# Designing a minibinder for a bacterial nucleotidyltransferase family protein

Target sequence: MRAFAEAEVRFLVVGAYAVALHARPRATGDLDLWVEPTPENAARVMKALREFGAPLDQVTESDFSRPGTVFQLGLAPRRIDLLTRLTGLTFSEAWEDRVKARLGPCEVDFIGKSSLVKNKRATGRPRDLLDLELLEDT

Starting binder: QIFFFIFYPNGLLFIGAKFDLDEDEEEELEEKQKEFDKLQEEAEKEFDEEEVEKYALSFILSFLAIFASSQ

Every structure described here, and every gain, loss or tie in binding, is a computational estimate rather than a measurement.

## 1. E26D + F63Y

Q: The parent, meaning the best design so far, is the starting binder, which has no reliable placement on the target. Suppose someone swaps in E26D + F63Y, in its first and second helices respectively. Is that a predicted upgrade for binding?

A: No, a downgrade. The mutant has no reliable placement either, so contacts cannot explain the loss.

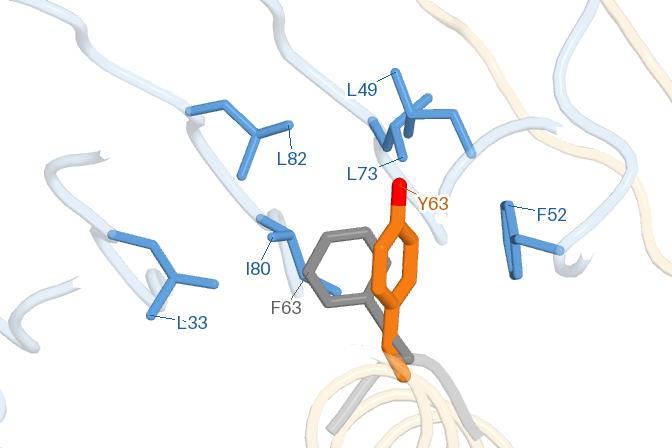
F63Y near target L33, L49, F52 and I80, with the old side chain gray, the new one orange and target residues blue. These views use one predicted model apiece and draw its polar contacts as dashes; the discussion ignores those that don't recur across predictions.

## 2. F14N + A17P

Q: Binder F14 and A17 lie in the second strand, with no known target partners. Is F14N + A17P predicted to out-bind the parent?

A: No, it falls short, and its placement is uncertain. Proline lacks a backbone NH and may disturb the strand, though either substitution could be responsible.

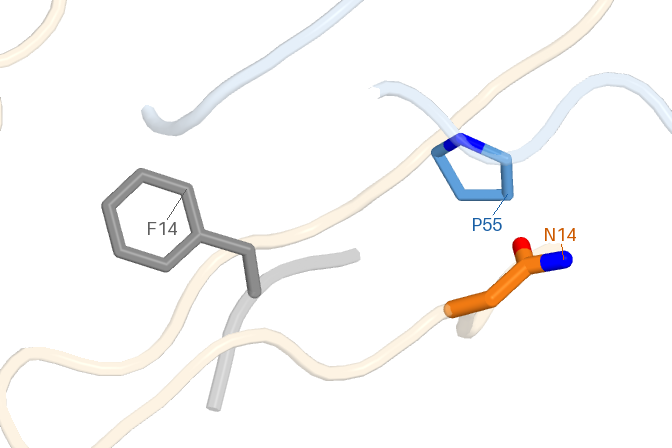
F14N near target P55, with the parent overlaid on the mutant's pose.

## 3. I15V

Q: Binder I15, also in the second strand, has no established contacts. Is predicted binding impaired by I15V?

A: No, it is preserved. V15 forms a backbone hydrogen bond with target G74, but the mutant only ties and the parent stays. Both side chains suit a strand, which may explain the tolerance.

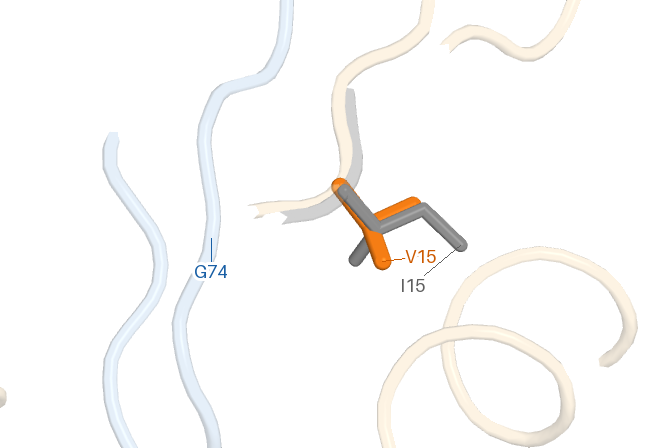
I15V beside target G74.

## 4. K18E + E30G

Q: Neither binder K18 (second strand) nor E30 (first helix) has a known partner. Does K18E + E30G impair modelled binding?

A: Yes, it is impaired. No dependable pose shows why, although reversing a charge and putting glycine in a helix are both plausible costs.

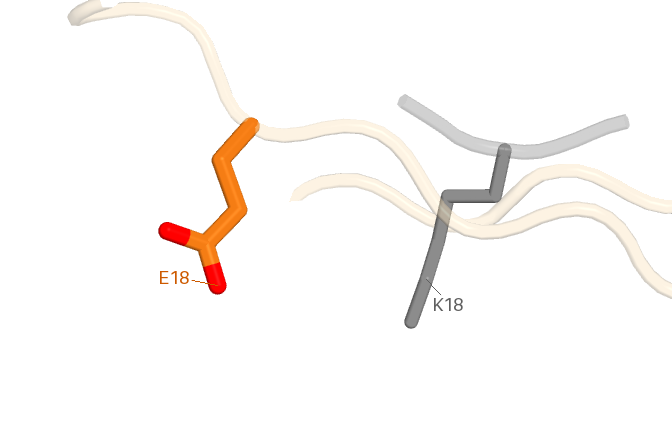
K18E, with the parent overlaid on the mutant's pose and no target residue close enough to draw.

## 5. F19D + Q40M

Q: Binder F19 (second strand) and Q40 (first helix) also lack defined contacts. Does F19D + Q40M enhance predicted binding?

A: No, it reduces it, and the pose remains unresolved. Aspartate is a poor strand former, but its effect cannot be separated from that of Q40M.

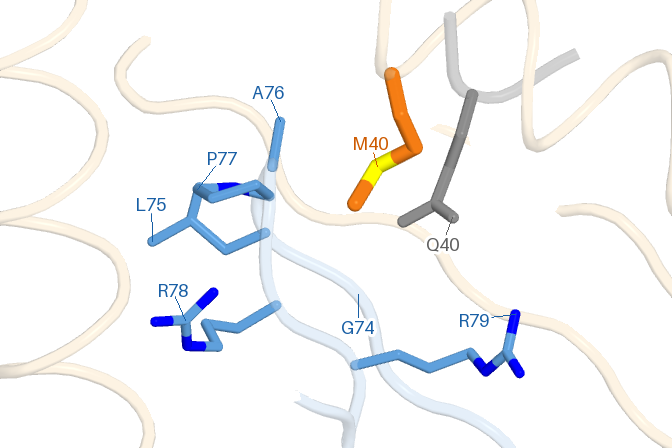
Q40M near target residues G74 through R79.

## 6. E23R

Q: Binder E23 sits in a loop, with no identified partner. Judge E23R: does computed binding drop?

A: No, it holds steady. The charge reversal leaves the placement uncertain, and the starting design remains the parent.

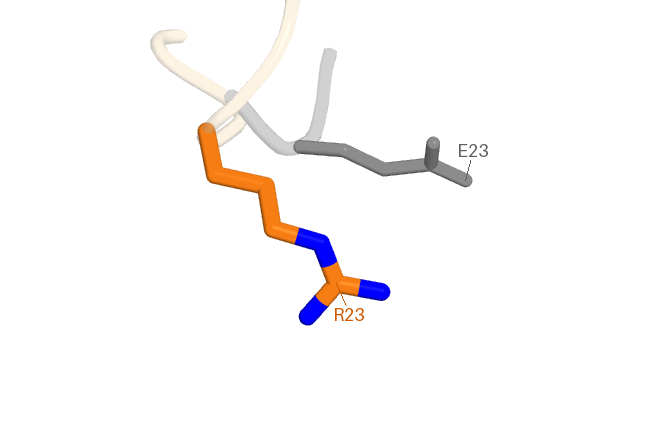
E23R, with the parent overlaid on the mutant's pose and no target residue within drawing range.

## 7. D20R

Q: Binder D20, in the second strand, has no assignable contacts. Would swapping in D20R be a predicted upgrade?

A: Yes, an upgrade, and this mutant becomes the parent. It has a well-defined pose in which R20 hydrogen-bonds to target T69 and the backbone of P67 while resting against G68. Arginine's reach and hydrogen-bond donors probably suit this loop, despite the like charge of target R66 nearby.

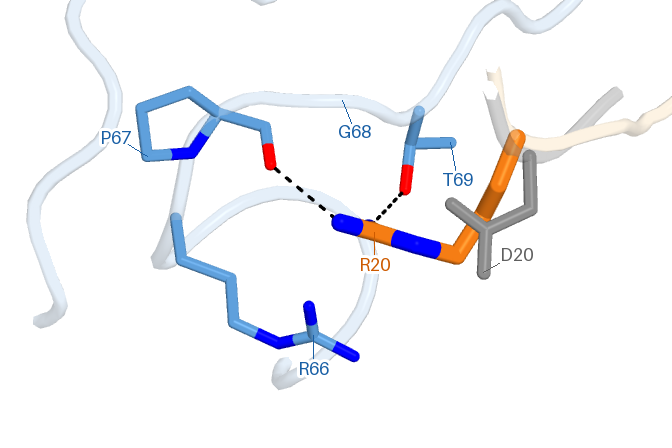
D20R beside target R66, P67, G68 and T69.

## 8. F14V + A56M

Q: Binder F14 lies against target G74 and L75, while A56, in the second helix, meets target L75 and R78. Is F14V + A56M expected to out-bind the parent?

A: No, it falls short. V14 keeps only G74, and M56 has the same partners as alanine. The binder's first helix loses packing against target T123, V70 and R79, so one or both size changes may shift how it sits.

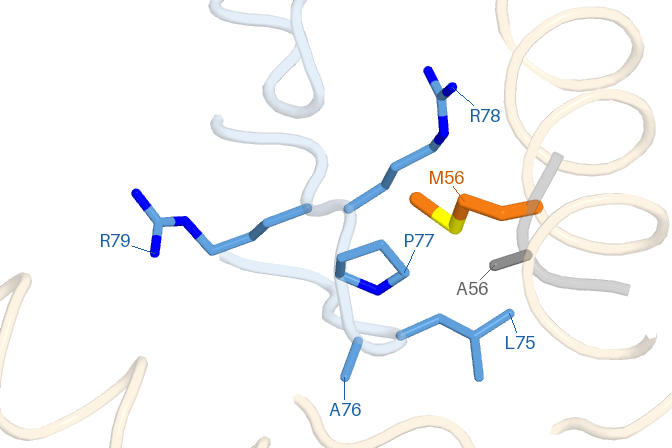
A56M near target L75, A76 and R78.

## 9. E30A + F63I

Q: Binder E30 grazes target R125 and R127, and F63 nestles among target L33, L49, F52, I80 and L82. Is modelled binding impaired by E30A + F63I?

A: Yes, impaired, and the pose becomes unreliable. Isoleucine may fill that hydrophobic pocket less well than phenylalanine, though the lost acid could also matter.

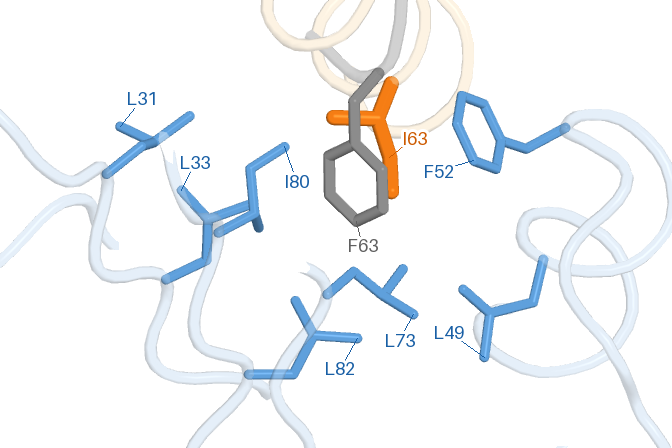
F63I among target L33, L49, F52, I80 and L82.

## 10. A17I + I60E

Q: Binder A17 touches target Q72 and pairs with its backbone. Binder I60, in the second helix, contacts target L31, R78 and I80. Does A17I + I60E impair predicted binding?

A: Yes, binding is impaired, and no clear pose survives. A charge against target L31 and I80 is probably costly, and extra bulk at binder position 17 may contribute.

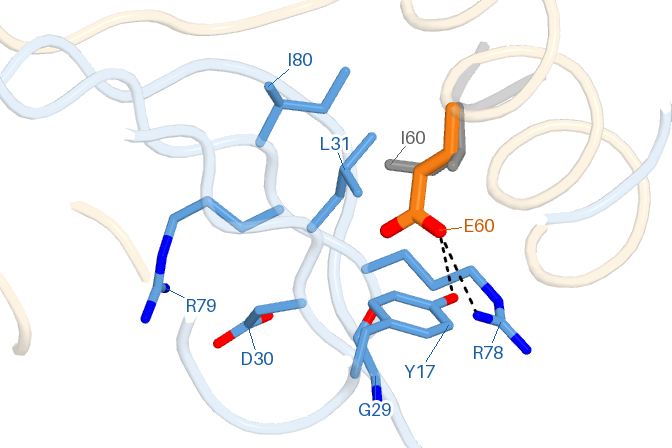
I60E near target L31, R78 and I80.

## 11. K18E + F36L

Q: Binder K18 makes a salt bridge with target D63, touches F71 and hydrogen-bonds to the Q58 backbone. Binder F36, in the first helix, covers target Q72, L73, G74 and R79. Does K18E + F36L enhance computed binding?

A: No, it reduces it sharply, leaving no trustworthy pose. Glutamate would repel target D63 and leucine offers less surface than phenylalanine, so both may share the blame.

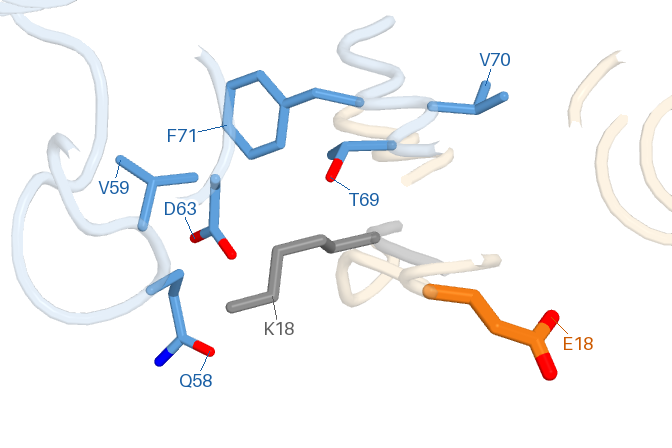
K18E near target Q58, D63 and F71, with the mutant overlaid on the parent's pose.

## 12. F14V + S69G

Q: Binder F14 rests on target G74 and L75, while S69, in the tail, has no lasting target contact. Judge F14V + S69G: does predicted binding drop?

A: No, it climbs, and both substitutions pass to the new parent. V14 touches target L73 and L75, and G69 remains unengaged. Binder F5, R20 and F67 gain target A54, R66 and V45, respectively. The binder may settle more snugly, but F14V also appears in the unsuccessful mutant 8 and cannot be credited alone.

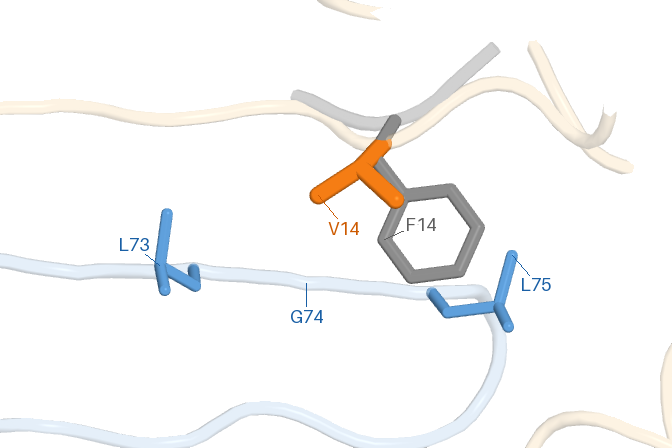
F14V beside target L73, G74 and L75.

## 13. A65K

Q: Binder A65, in the second helix, just brushes target C106. Suppose someone swaps in A65K. Is that an expected upgrade for binding?

A: No, more of a wash, so the parent stays. K65 reaches target P105 and C106, but the binder's strands lose contacts with target A54, F52 and L73. The gains and losses may cancel.

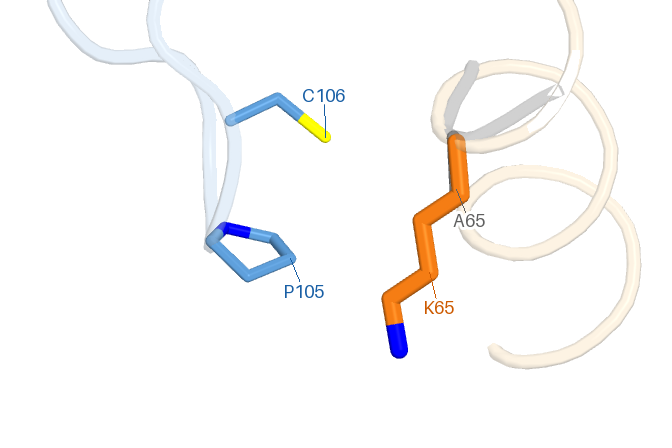
A65K beside target P105 and C106.

## 14. I15H + A17Y

Q: Binder I15 and A17 pair with the backbones of target G74 and Q72, and A17 also packs against Q72. Can I15H + A17Y out-bind the parent in the model?

A: No, it falls far short. Both backbone pairings persist, but Y17 no longer packs against Q72. Binder F3 and F7 lose target L73 and F52, and binder L21 loses its hydrogen bond to target R85. One or both new rings may crowd the strands.

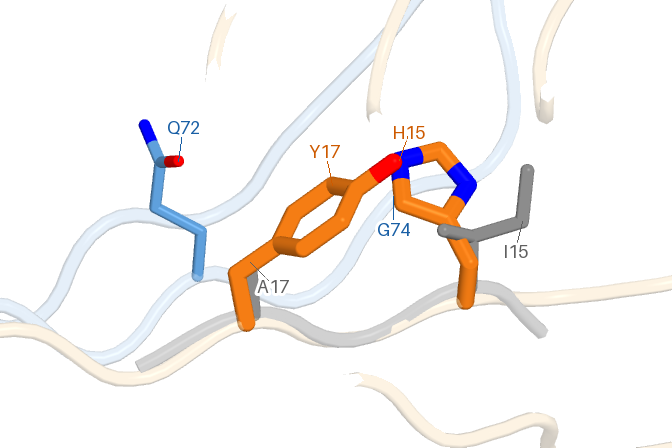
I15H + A17Y beside target G74 and Q72.

## 15. F3Y + E44V

Q: Binder F3, in the first strand, contacts target P55, Q58, F71 and L73. Binder E44, in the first helix, touches target A76. Is predicted binding impaired by F3Y + E44V?

A: Not at all; it is greatly enhanced, and this mutant becomes the parent. Y3 makes no steady contact, while binder F4 takes over target P55, Q58 and F71, and binder F5 releases target A54, P55 and L73. This suggests that the first strand shifts into a better fit. V44 still touches target A76, a nonpolar partner that may prefer valine. Neither substitution is tested alone.

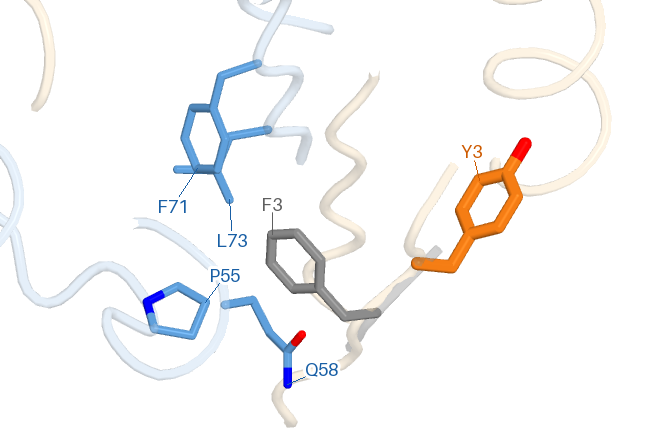
F3Y near target P55, Q58, F71 and L73.

## 16. I15V + L57D

Q: Binder I15 pairs with the backbone of target G74, and L57, in the second helix, skims target R78. Does I15V + L57D impair modelled binding?

A: Yes, it is impaired. V15 keeps the pairing and D57 adds a salt bridge to R78, but binder V14 and L64 lose target L73 and L31. I15V is neutral in the starting design, so suspicion falls tentatively on aspartate, a weak helix former.

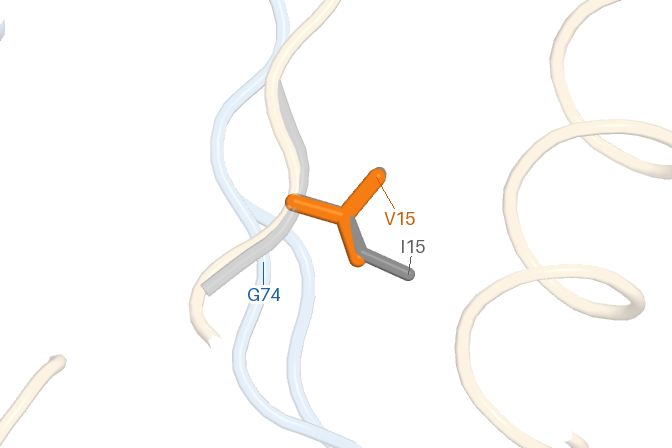
I15V next to target G74.

## 17. A56M

Q: Binder A56 sits against target R78. Does A56M by itself enhance predicted binding?

A: No, it reduces it greatly. M56 touches target G74, L75 and R78, yet binder F4, I6 and V14 lose target Q58, P55 and L73. The longer side chain probably acts as a wedge, which could also explain mutant 8.

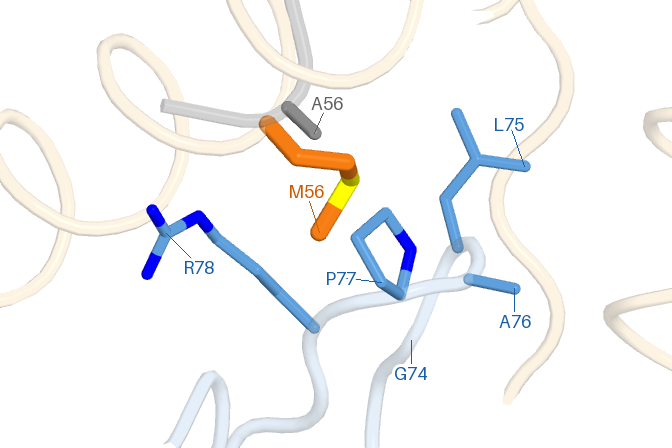
A56M against target G74, L75 and R78.

## 18. F59M + I66K

Q: In the binder's second helix, F59 contacts target F52, L73, G74, L75 and I80, while I66 contacts target A48, E51 and F52. Judge F59M + I66K: does computed binding drop?

A: Yes, it drops. M59 loses L73, and K66 loses A48 without forming a salt bridge to E51. Binder V14 and L64 also lose target L73 and L31. Poorer hydrophobic packing is the likely cause, though the substitutions cannot be separated.

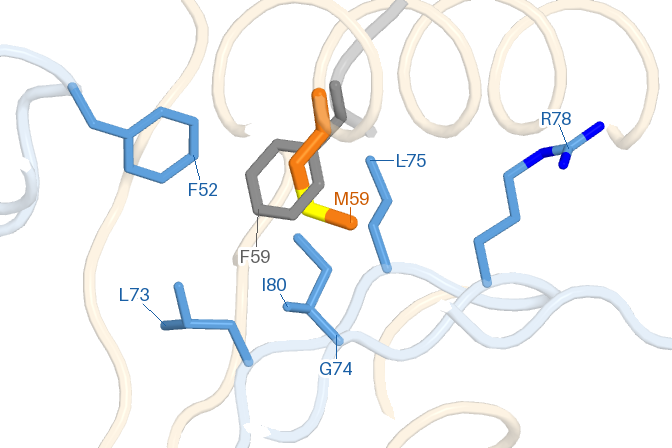
F59M among target F52, L73, L75 and I80.

## 19. A17L

Q: Binder A17 packs against target Q72 and hydrogen-bonds with its backbone. Would swapping in A17L be a predicted upgrade?

A: No, a downgrade. L17 keeps both interactions and small contacts appear elsewhere, so the contacts do not explain the decline. Every mutant that replaces this alanine fares worse, hinting that space is tight.

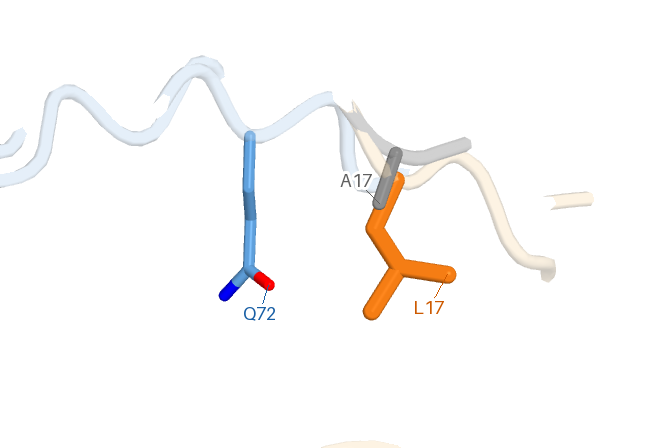
A17L beside target Q72.

## What the predictions favor

The best design is mutant 15, which carries F3Y + F14V + D20R + E44V + S69G. It has a confidently modelled interface and is predicted to bind far better than the starting design.

Final binder: QIYFFIFYPNGLLVIGAKFRLDEDEEEELEEKQKEFDKLQEEAVKEFDEEEVEKYALSFILSFLAIFAGSQ

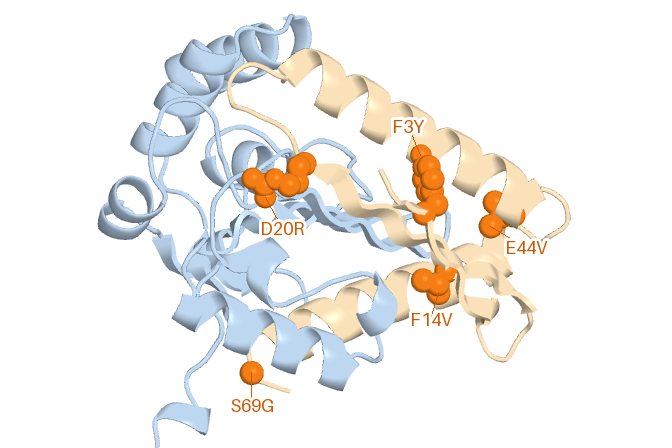
The whole final complex, with the target pale blue, the binder pale orange and side chains that differ from the start as orange spheres.

The predictions favor a binder strand that pairs, through positions 15, 17, 19 and 21, with the backbone of target G74, Q72, V70 and G68. Along that strand they favor a small alanine at 17, a lysine at 18 facing target D63, and an arginine at 20 hydrogen-bonding to target P67 and T69.

They also favor hydrophobic side chains at binder F59, I60, F63, L64, I66 and F67, covering the target surface around L31, L49, F52, I80 and L82. Binder F4 covers target P55 and F71, and binder F36 covers target Q72 through G74. Binder D37 and E53 supply salt bridges to target R79 and R78. Many of these preferences rest on paired substitutions or modelled contacts alone.

The clearest thing to avoid is added bulk at binder positions 56 and 17. Less certainly, the predictions disfavor acids at 18, 57 and 60, lysine at 66, and replacing the phenylalanines at 36, 59 and 63.